The target is Tail protein from Pseudomonadota.

Target sequence: MASTYITATGDALDLICLRAYGVQAGAVAQVLEANPEIADIAHRLPAGVEIILPDLAVQDQARQPVRLWD

Starting nanobody (VHH) sequence, numbered sequentially along the chain: QVQLVESGGGLVQAGGSLRLSCAASGSISGIDNRGWYRQAPGKQRELVAAILSDGRTGYADSVKGRFTISRGNAKNTVYLQMNSLSVEDTAVYYCAAFFVIYDRDGHPWGLPDYWGQGTQVTVSS

All structures and effects on binding described here are computer predictions, not laboratory measurements.

## Round 1

The starting nanobody is the first template, the design against which a variant is compared. How does the CDR3 substitution G110R fare?

Result: It ranks far lower. In the template, the backbone of G110 hydrogen-bonds to that of target V66, but the variant cannot be placed reliably on the target. A long, charged side chain may be hard to accommodate beside the target's nonpolar V66 and L68.

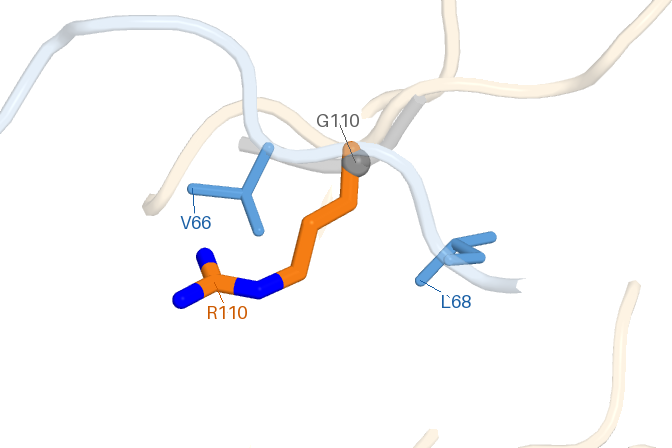
G110R is shown with target V66 and L68, with the old side chain gray, the new one orange and target residues blue. Only one of the repeated predictions is pictured each time, with dashes for its possible hydrogen bonds; only those that persist from model to model count as bonds in the text.

## Round 2

What does F99E, also in CDR3, do to predicted binding?

Result: Predicted binding is weaker. The F99 ring rests against target Y5, R19 and A20, whereas glutamate yields no dependable binding arrangement. An acid could in principle pair with that arginine, but this apparently does not make up for losing a broad nonpolar surface.

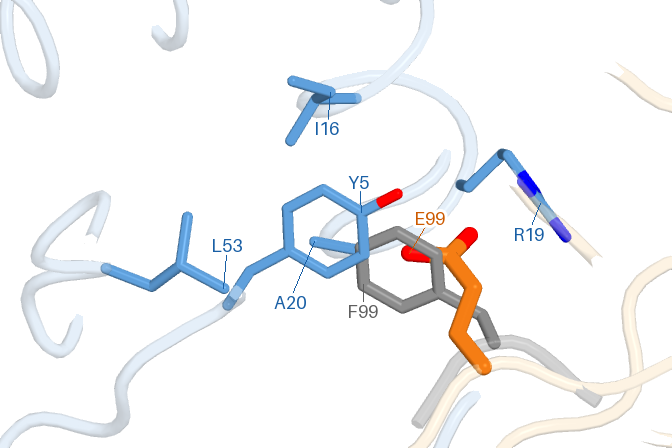
F99E is laid onto the template's pose beside target Y5, I16, R19, A20 and L53.

## Round 3

How does the CDR3 pair F99V + Y102R compare with the template?

Result: The pair ranks worse. It removes two aromatic rings, one lying against target Y5, R19 and A20 and the other against target I6. The new complex is too uncertain to interpret, and this round alone cannot divide the blame.

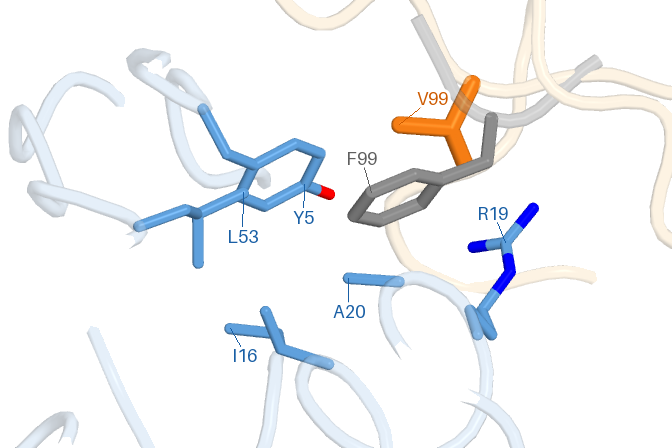
F99V is overlaid on the template's pose with target Y5, I16, R19, A20 and L53.

## Round 4

What happens with Y102R alone?

Result: This variant ranks lower. Binder Y102 makes a backbone-to-backbone hydrogen bond with target T4 and leans on target I6, while the arginine variant has no settled placement. Arginine can offer the same backbone groups, so the likelier problem is that a flexible, charged side chain suits isoleucine less well than a ring does.

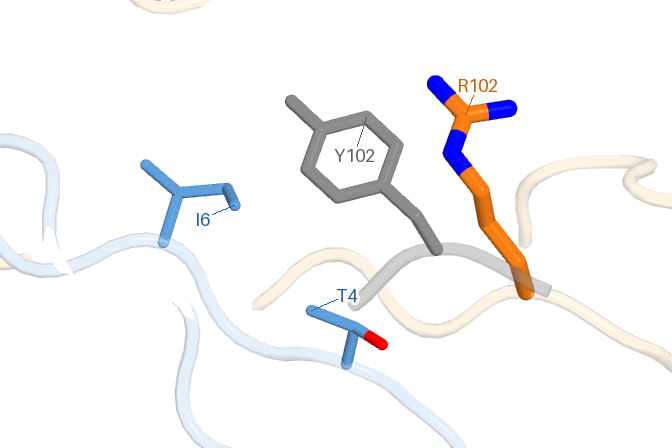
Y102R is superimposed on the template's pose near target T4 and I6.

## Round 5

Where does Y102P, at the same CDR3 position, rank?

Result: It ranks below the template, and its contacts cannot be assigned with confidence. Proline lacks the aromatic ring that meets target I6. It also restricts the backbone and has no amide hydrogen, which may disturb the pairing with target T4.

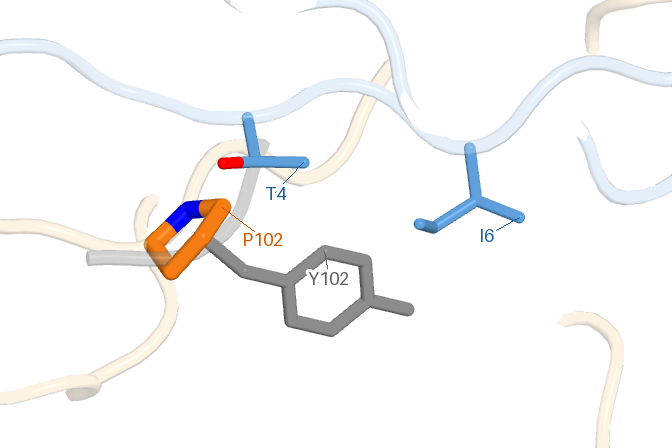
Target T4 and I6 accompany Y102P, laid onto the template's pose.

## Round 6

F99K puts a lysine into CDR3. What is the effect?

Result: Predicted binding weakens, and no reliable complex emerges. Lysine replaces the ring that covers target Y5, R19 and A20 with a narrow chain, and could bring a positive charge close to that arginine. Since both charges fare poorly at binder position 99, lost packing is the simpler explanation.

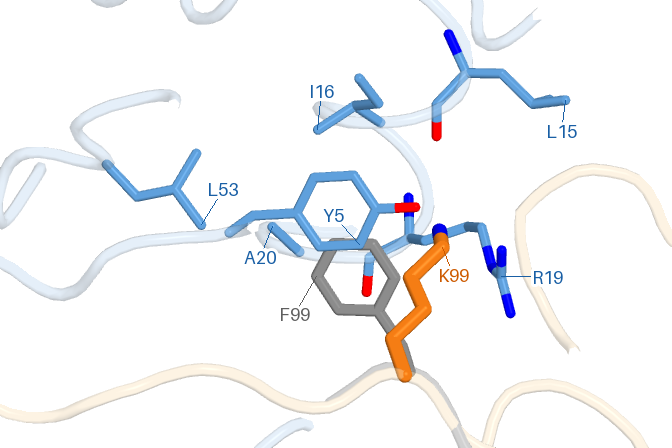
F99K is set on the template's pose among target Y5, L15, I16, R19, A20 and L53.

## Round 7

How do the CDR3 substitutions F99V + P108L fare together?

Result: They rank worse. Binder P108 nestles against target L68 and shares a backbone hydrogen bond with it, but the variant's position is uncertain. Leucine might loosen a loop that proline holds in shape, and valine offers less surface than F99. Neither is tested alone, so either or both could be responsible.

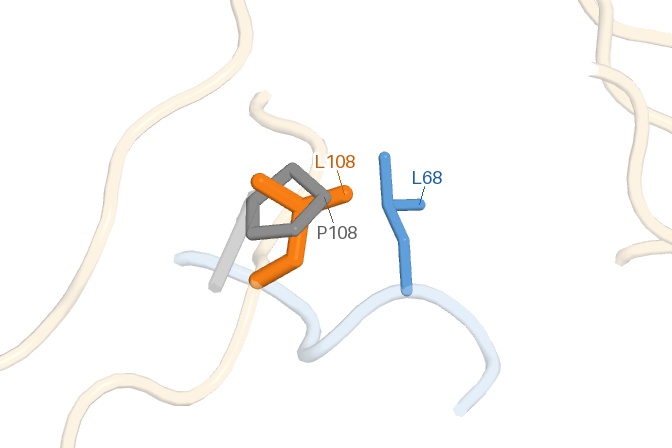
P108L is overlaid on the template's pose next to target L68.

## Round 8

What follows from D113A, near the end of CDR3?

Result: Weaker binding is predicted. Binder D113 forms a salt bridge with target R19, which the methyl group of alanine cannot do. The variant gives no trustworthy geometry, consistent with the charge pair helping to hold the loop on the target.

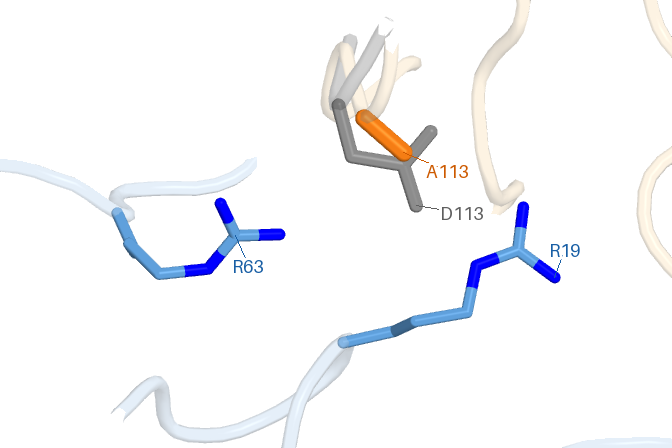
D113A is laid onto the template's pose with target R19 and R63.

## Round 9

Where does the combination F99R + D113A rank?

Result: It ranks lower, with no clear binding mode. Both original residues contact target R19, one by packing and one by charge. Removing the acid and adding an arginine could turn attraction into repulsion, although D113A already ranks lower on its own and the share of F99R is unclear.

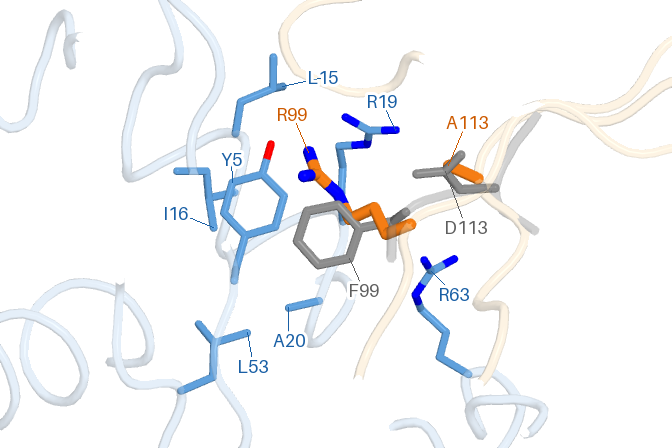
F99R + D113A is superimposed on the template's pose among target Y5, L15, I16, R19, A20, L53 and R63.

## Round 10

What does D113E do at the same CDR3 site?

Result: It ranks higher and becomes the template. E113 keeps the salt bridge to target R19, and its extra methylene may let the charges meet more comfortably. Elsewhere, binder D103 loses its salt bridge to target R67, so that pair appears dispensable.

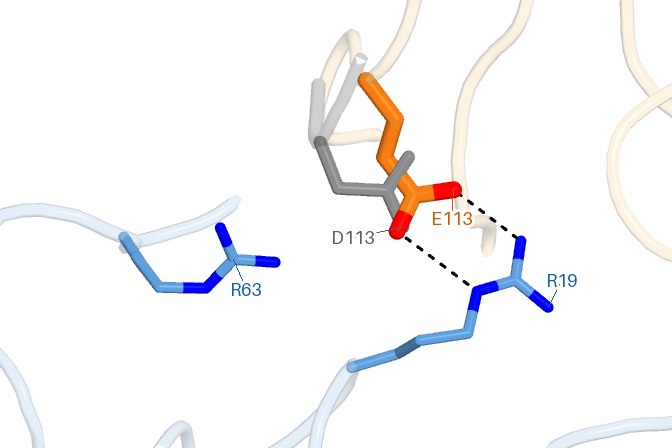
D113E is shown with target R19 and R63.

## Round 11

With E113 in the template, how does the CDR3 pair F99R + G110A fare?

Result: Predicted binding is far weaker. The substitutions remove the ring beside target Y5, R19 and A20 and add a methyl group where the binder backbone pairs with target V66. With no dependable structure for the variant, the contacts cannot show which matters more.

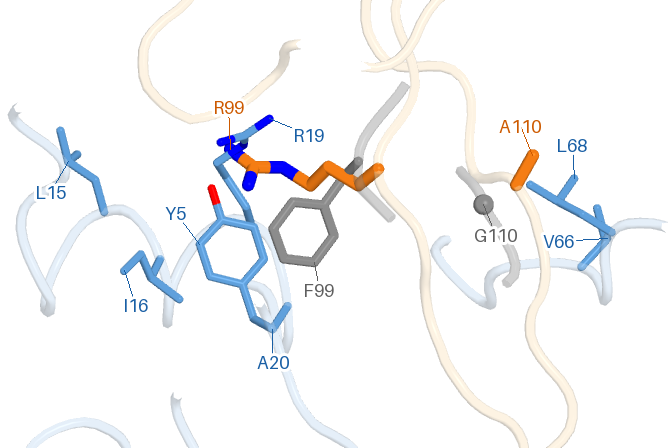
F99R + G110A is set on the template's pose with target Y5, L15, I16, R19, A20, V66 and L68.

## Round 12

L111K exchanges a CDR3 leucine for lysine. What is the effect?

Result: Predicted binding is stronger, and K111 joins E113 in the template. Like leucine, lysine lies against target R63 and P65, but it also hydrogen-bonds to the backbone of target R19 and R63. Its hydrocarbon stem probably preserves the packing while its amino tip reaches carbonyl oxygens.

Elsewhere, binder L47 and F98 gain contact with target L68, and binder P108 with target W69. Binder H107 loses its hydrogen bond to the backbone of target L68.

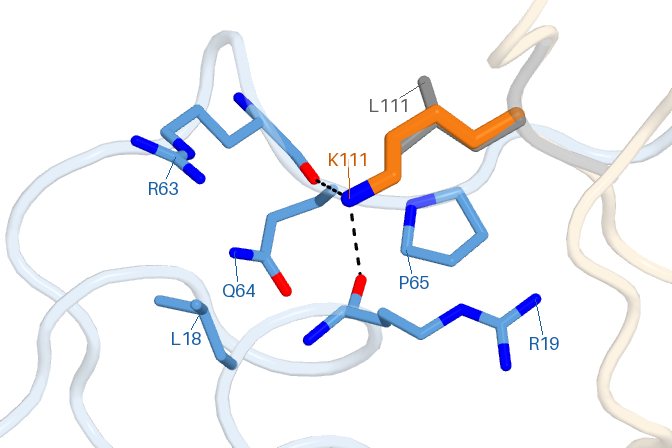
L111K appears among target L18, R19, R63, Q64 and P65.

## Round 13

How does G58K, in CDR2, compare with the template?

Result: It ranks worse. G58 only grazes target W69, whereas lysine packs against it, and framework residue L47 of the binder loses contact with target L68. The added bulk may disturb neighbouring packing enough to outweigh the new contact.

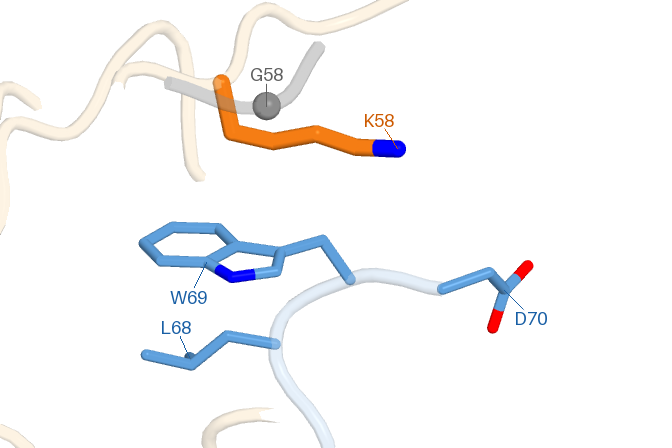
G58K is shown beside target L68, W69 and D70.

## Round 14

What happens when G110A is the only substitution?

Result: The design ranks far lower. A110 keeps the backbone hydrogen bond with target V66 and adds contact with target L68, and binder H107 regains its bond to that leucine's backbone. However, binder L47 and F98 come away from target L68, and binder P108 from target W69. The methyl group may alter the surrounding fit without supplying much in return, though the contacts do not fully explain so large a drop.

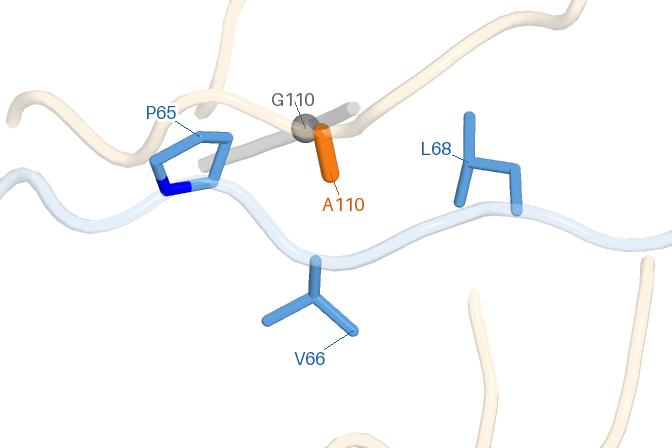
G110A appears with target P65, V66 and L68.

## Round 15

What does E113D do in a template that contains K111?

Result: Predicted binding is weaker. The salt bridge from E113 to target R19 dwindles to a marginal touch with aspartate, and a new contact between binder F99 and target I16 does not compensate. Together with round 10, this suggests that the longer acid has the more suitable reach.

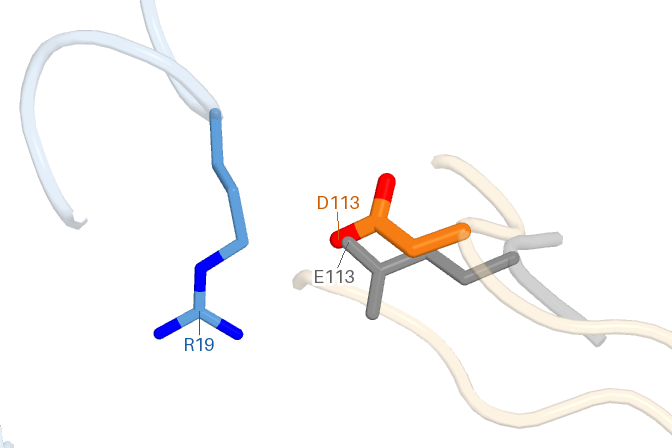
E113D is shown next to target R19.

## Round 16

Where does D105Y + G110A, both in CDR3, rank?

Result: It ranks far worse. Neither aspartate nor tyrosine at binder position 105 touches the target consistently, while A110 again keeps the backbone bond to target V66 and meets target L68. The nanobody shifts: its L47 trades target L68 for V66 and W69, its A50 and L52 leave target W69, and its K111 gains a hydrogen bond to the backbone of target A20. G110A alone causes a large drop, making it the likely cause here.

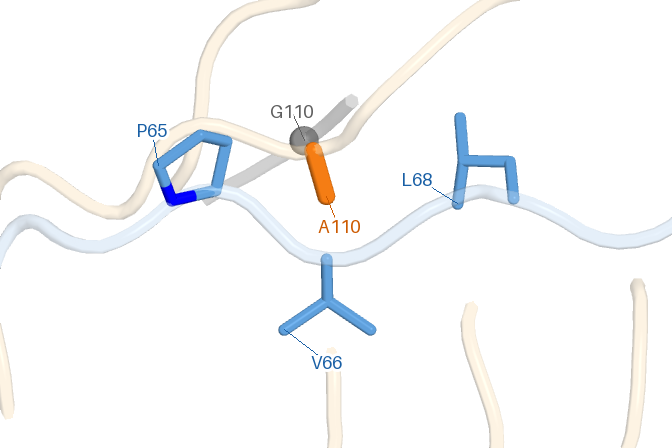
Target P65, V66 and L68 are drawn around G110A.

## Round 17

How does F99R fare on its own?

Result: Far weaker binding is predicted, and the packing of F99 against target Y5, R19 and A20 gives way to an uncertain placement. Glutamate, lysine and arginine have now each ranked lower as single substitutions, which suggests that this patch prefers an uncharged ring.

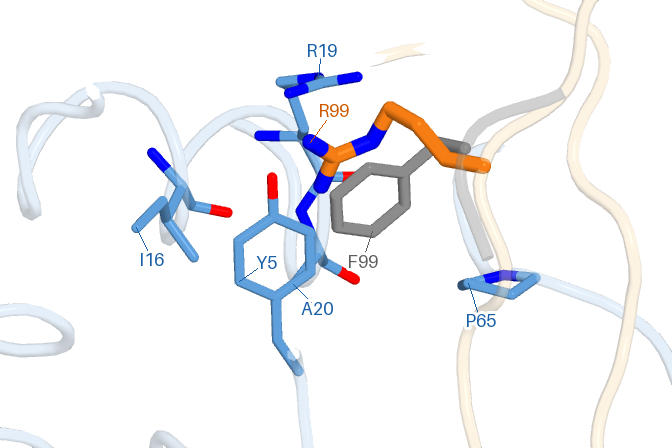
F99R is laid onto the template's pose with target Y5, I16, R19, A20 and P65.

## Round 18

What is the effect of the CDR3 pair I101V + G110I?

Result: The pair ranks better, and both substitutions enter the template. Binder I101 contacts target S3, Y5, L53 and P65, of which the smaller valine keeps only S3. I110 retains the backbone bond to target V66 and adds packing against target L68. In CDR1, binder S29 gains hydrogen bonds to target R19, while at target W69, binder L47 takes over from A50 and L52.

Position 110 therefore need not be glycine. Isoleucine may cover target L68 more fully than alanine does, or valine may give the loop room to adjust. Neither substitution is tested alone, so the credit belongs to the pair.

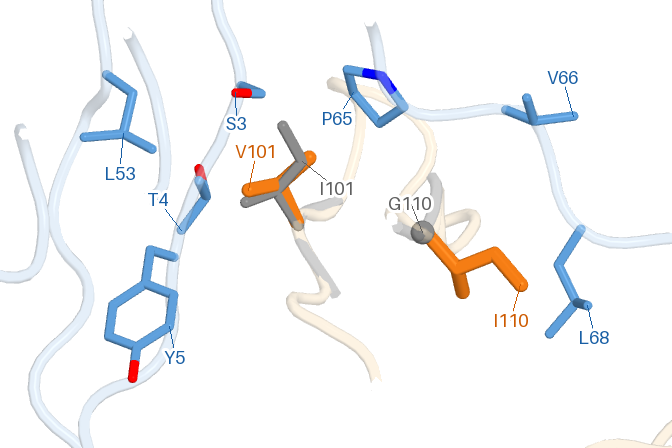
I101V + G110I is shown with target S3, T4, Y5, L53, P65, V66 and L68.

## Round 19

How does H107F, in CDR3, compare with the template?

Result: It ranks far lower. Binder H107 lies against target R67, L68 and D70 and hydrogen-bonds to the L68 backbone, whereas phenylalanine keeps only the R67 contact. Its ring has no nitrogen to make that bond, and is probably a poorer match for the charged neighbours.

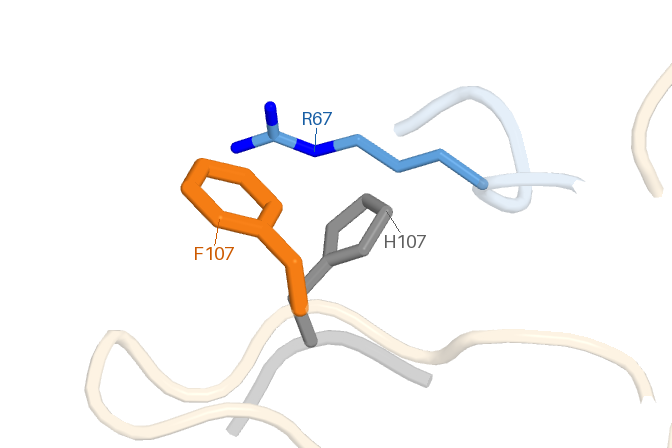
H107F appears beside target R67, with the old binder laid onto the new pose.

## What this target wants from a binder

The best design is the template from round 18, which carries I101V + G110I + L111K + D113E and ranks far higher than the starting nanobody.

Final sequence: QVQLVESGGGLVQAGGSLRLSCAASGSISGIDNRGWYRQAPGKQRELVAAILSDGRTGYADSVKGRFTISRGNAKNTVYLQMNSLSVEDTAVYYCAAFFVVYDRDGHPWIKPEYWGQGTQVTVSS

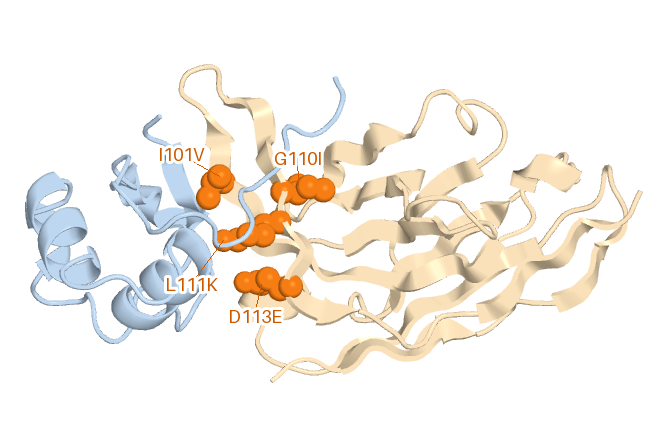
The final complex shows the target in pale blue and the binder in pale orange, with side chains that differ from the start as orange spheres.

The predictions favor an interface carried mainly by CDR3. The backbone at binder positions 102, 108 and 110 pairs with target T4, L68 and V66, respectively. Aromatic side chains pack around these bonds: F99 against target Y5, R19 and A20, Y102 against target I6, and W109, which is never varied, along target P65 to R67. At binder position 107, the polar ring of histidine is preferred to phenylalanine.

Around target R19, predicted binding benefits from glutamate at binder position 113 for the salt bridge, and from lysine at 111 for combined packing and hydrogen bonds to the target backbone. Binder S29 adds polar contacts with target D11 and R19. Target L68 and W69 take nonpolar partners, including binder L47, A50, L52, P108 and I110, with I110 supported only in combination with V101.

The predictions argue against a charge at binder position 99, arginine or proline at 102, lysine at 58, alanine or arginine at 110, and shortening or removing the acid at 113.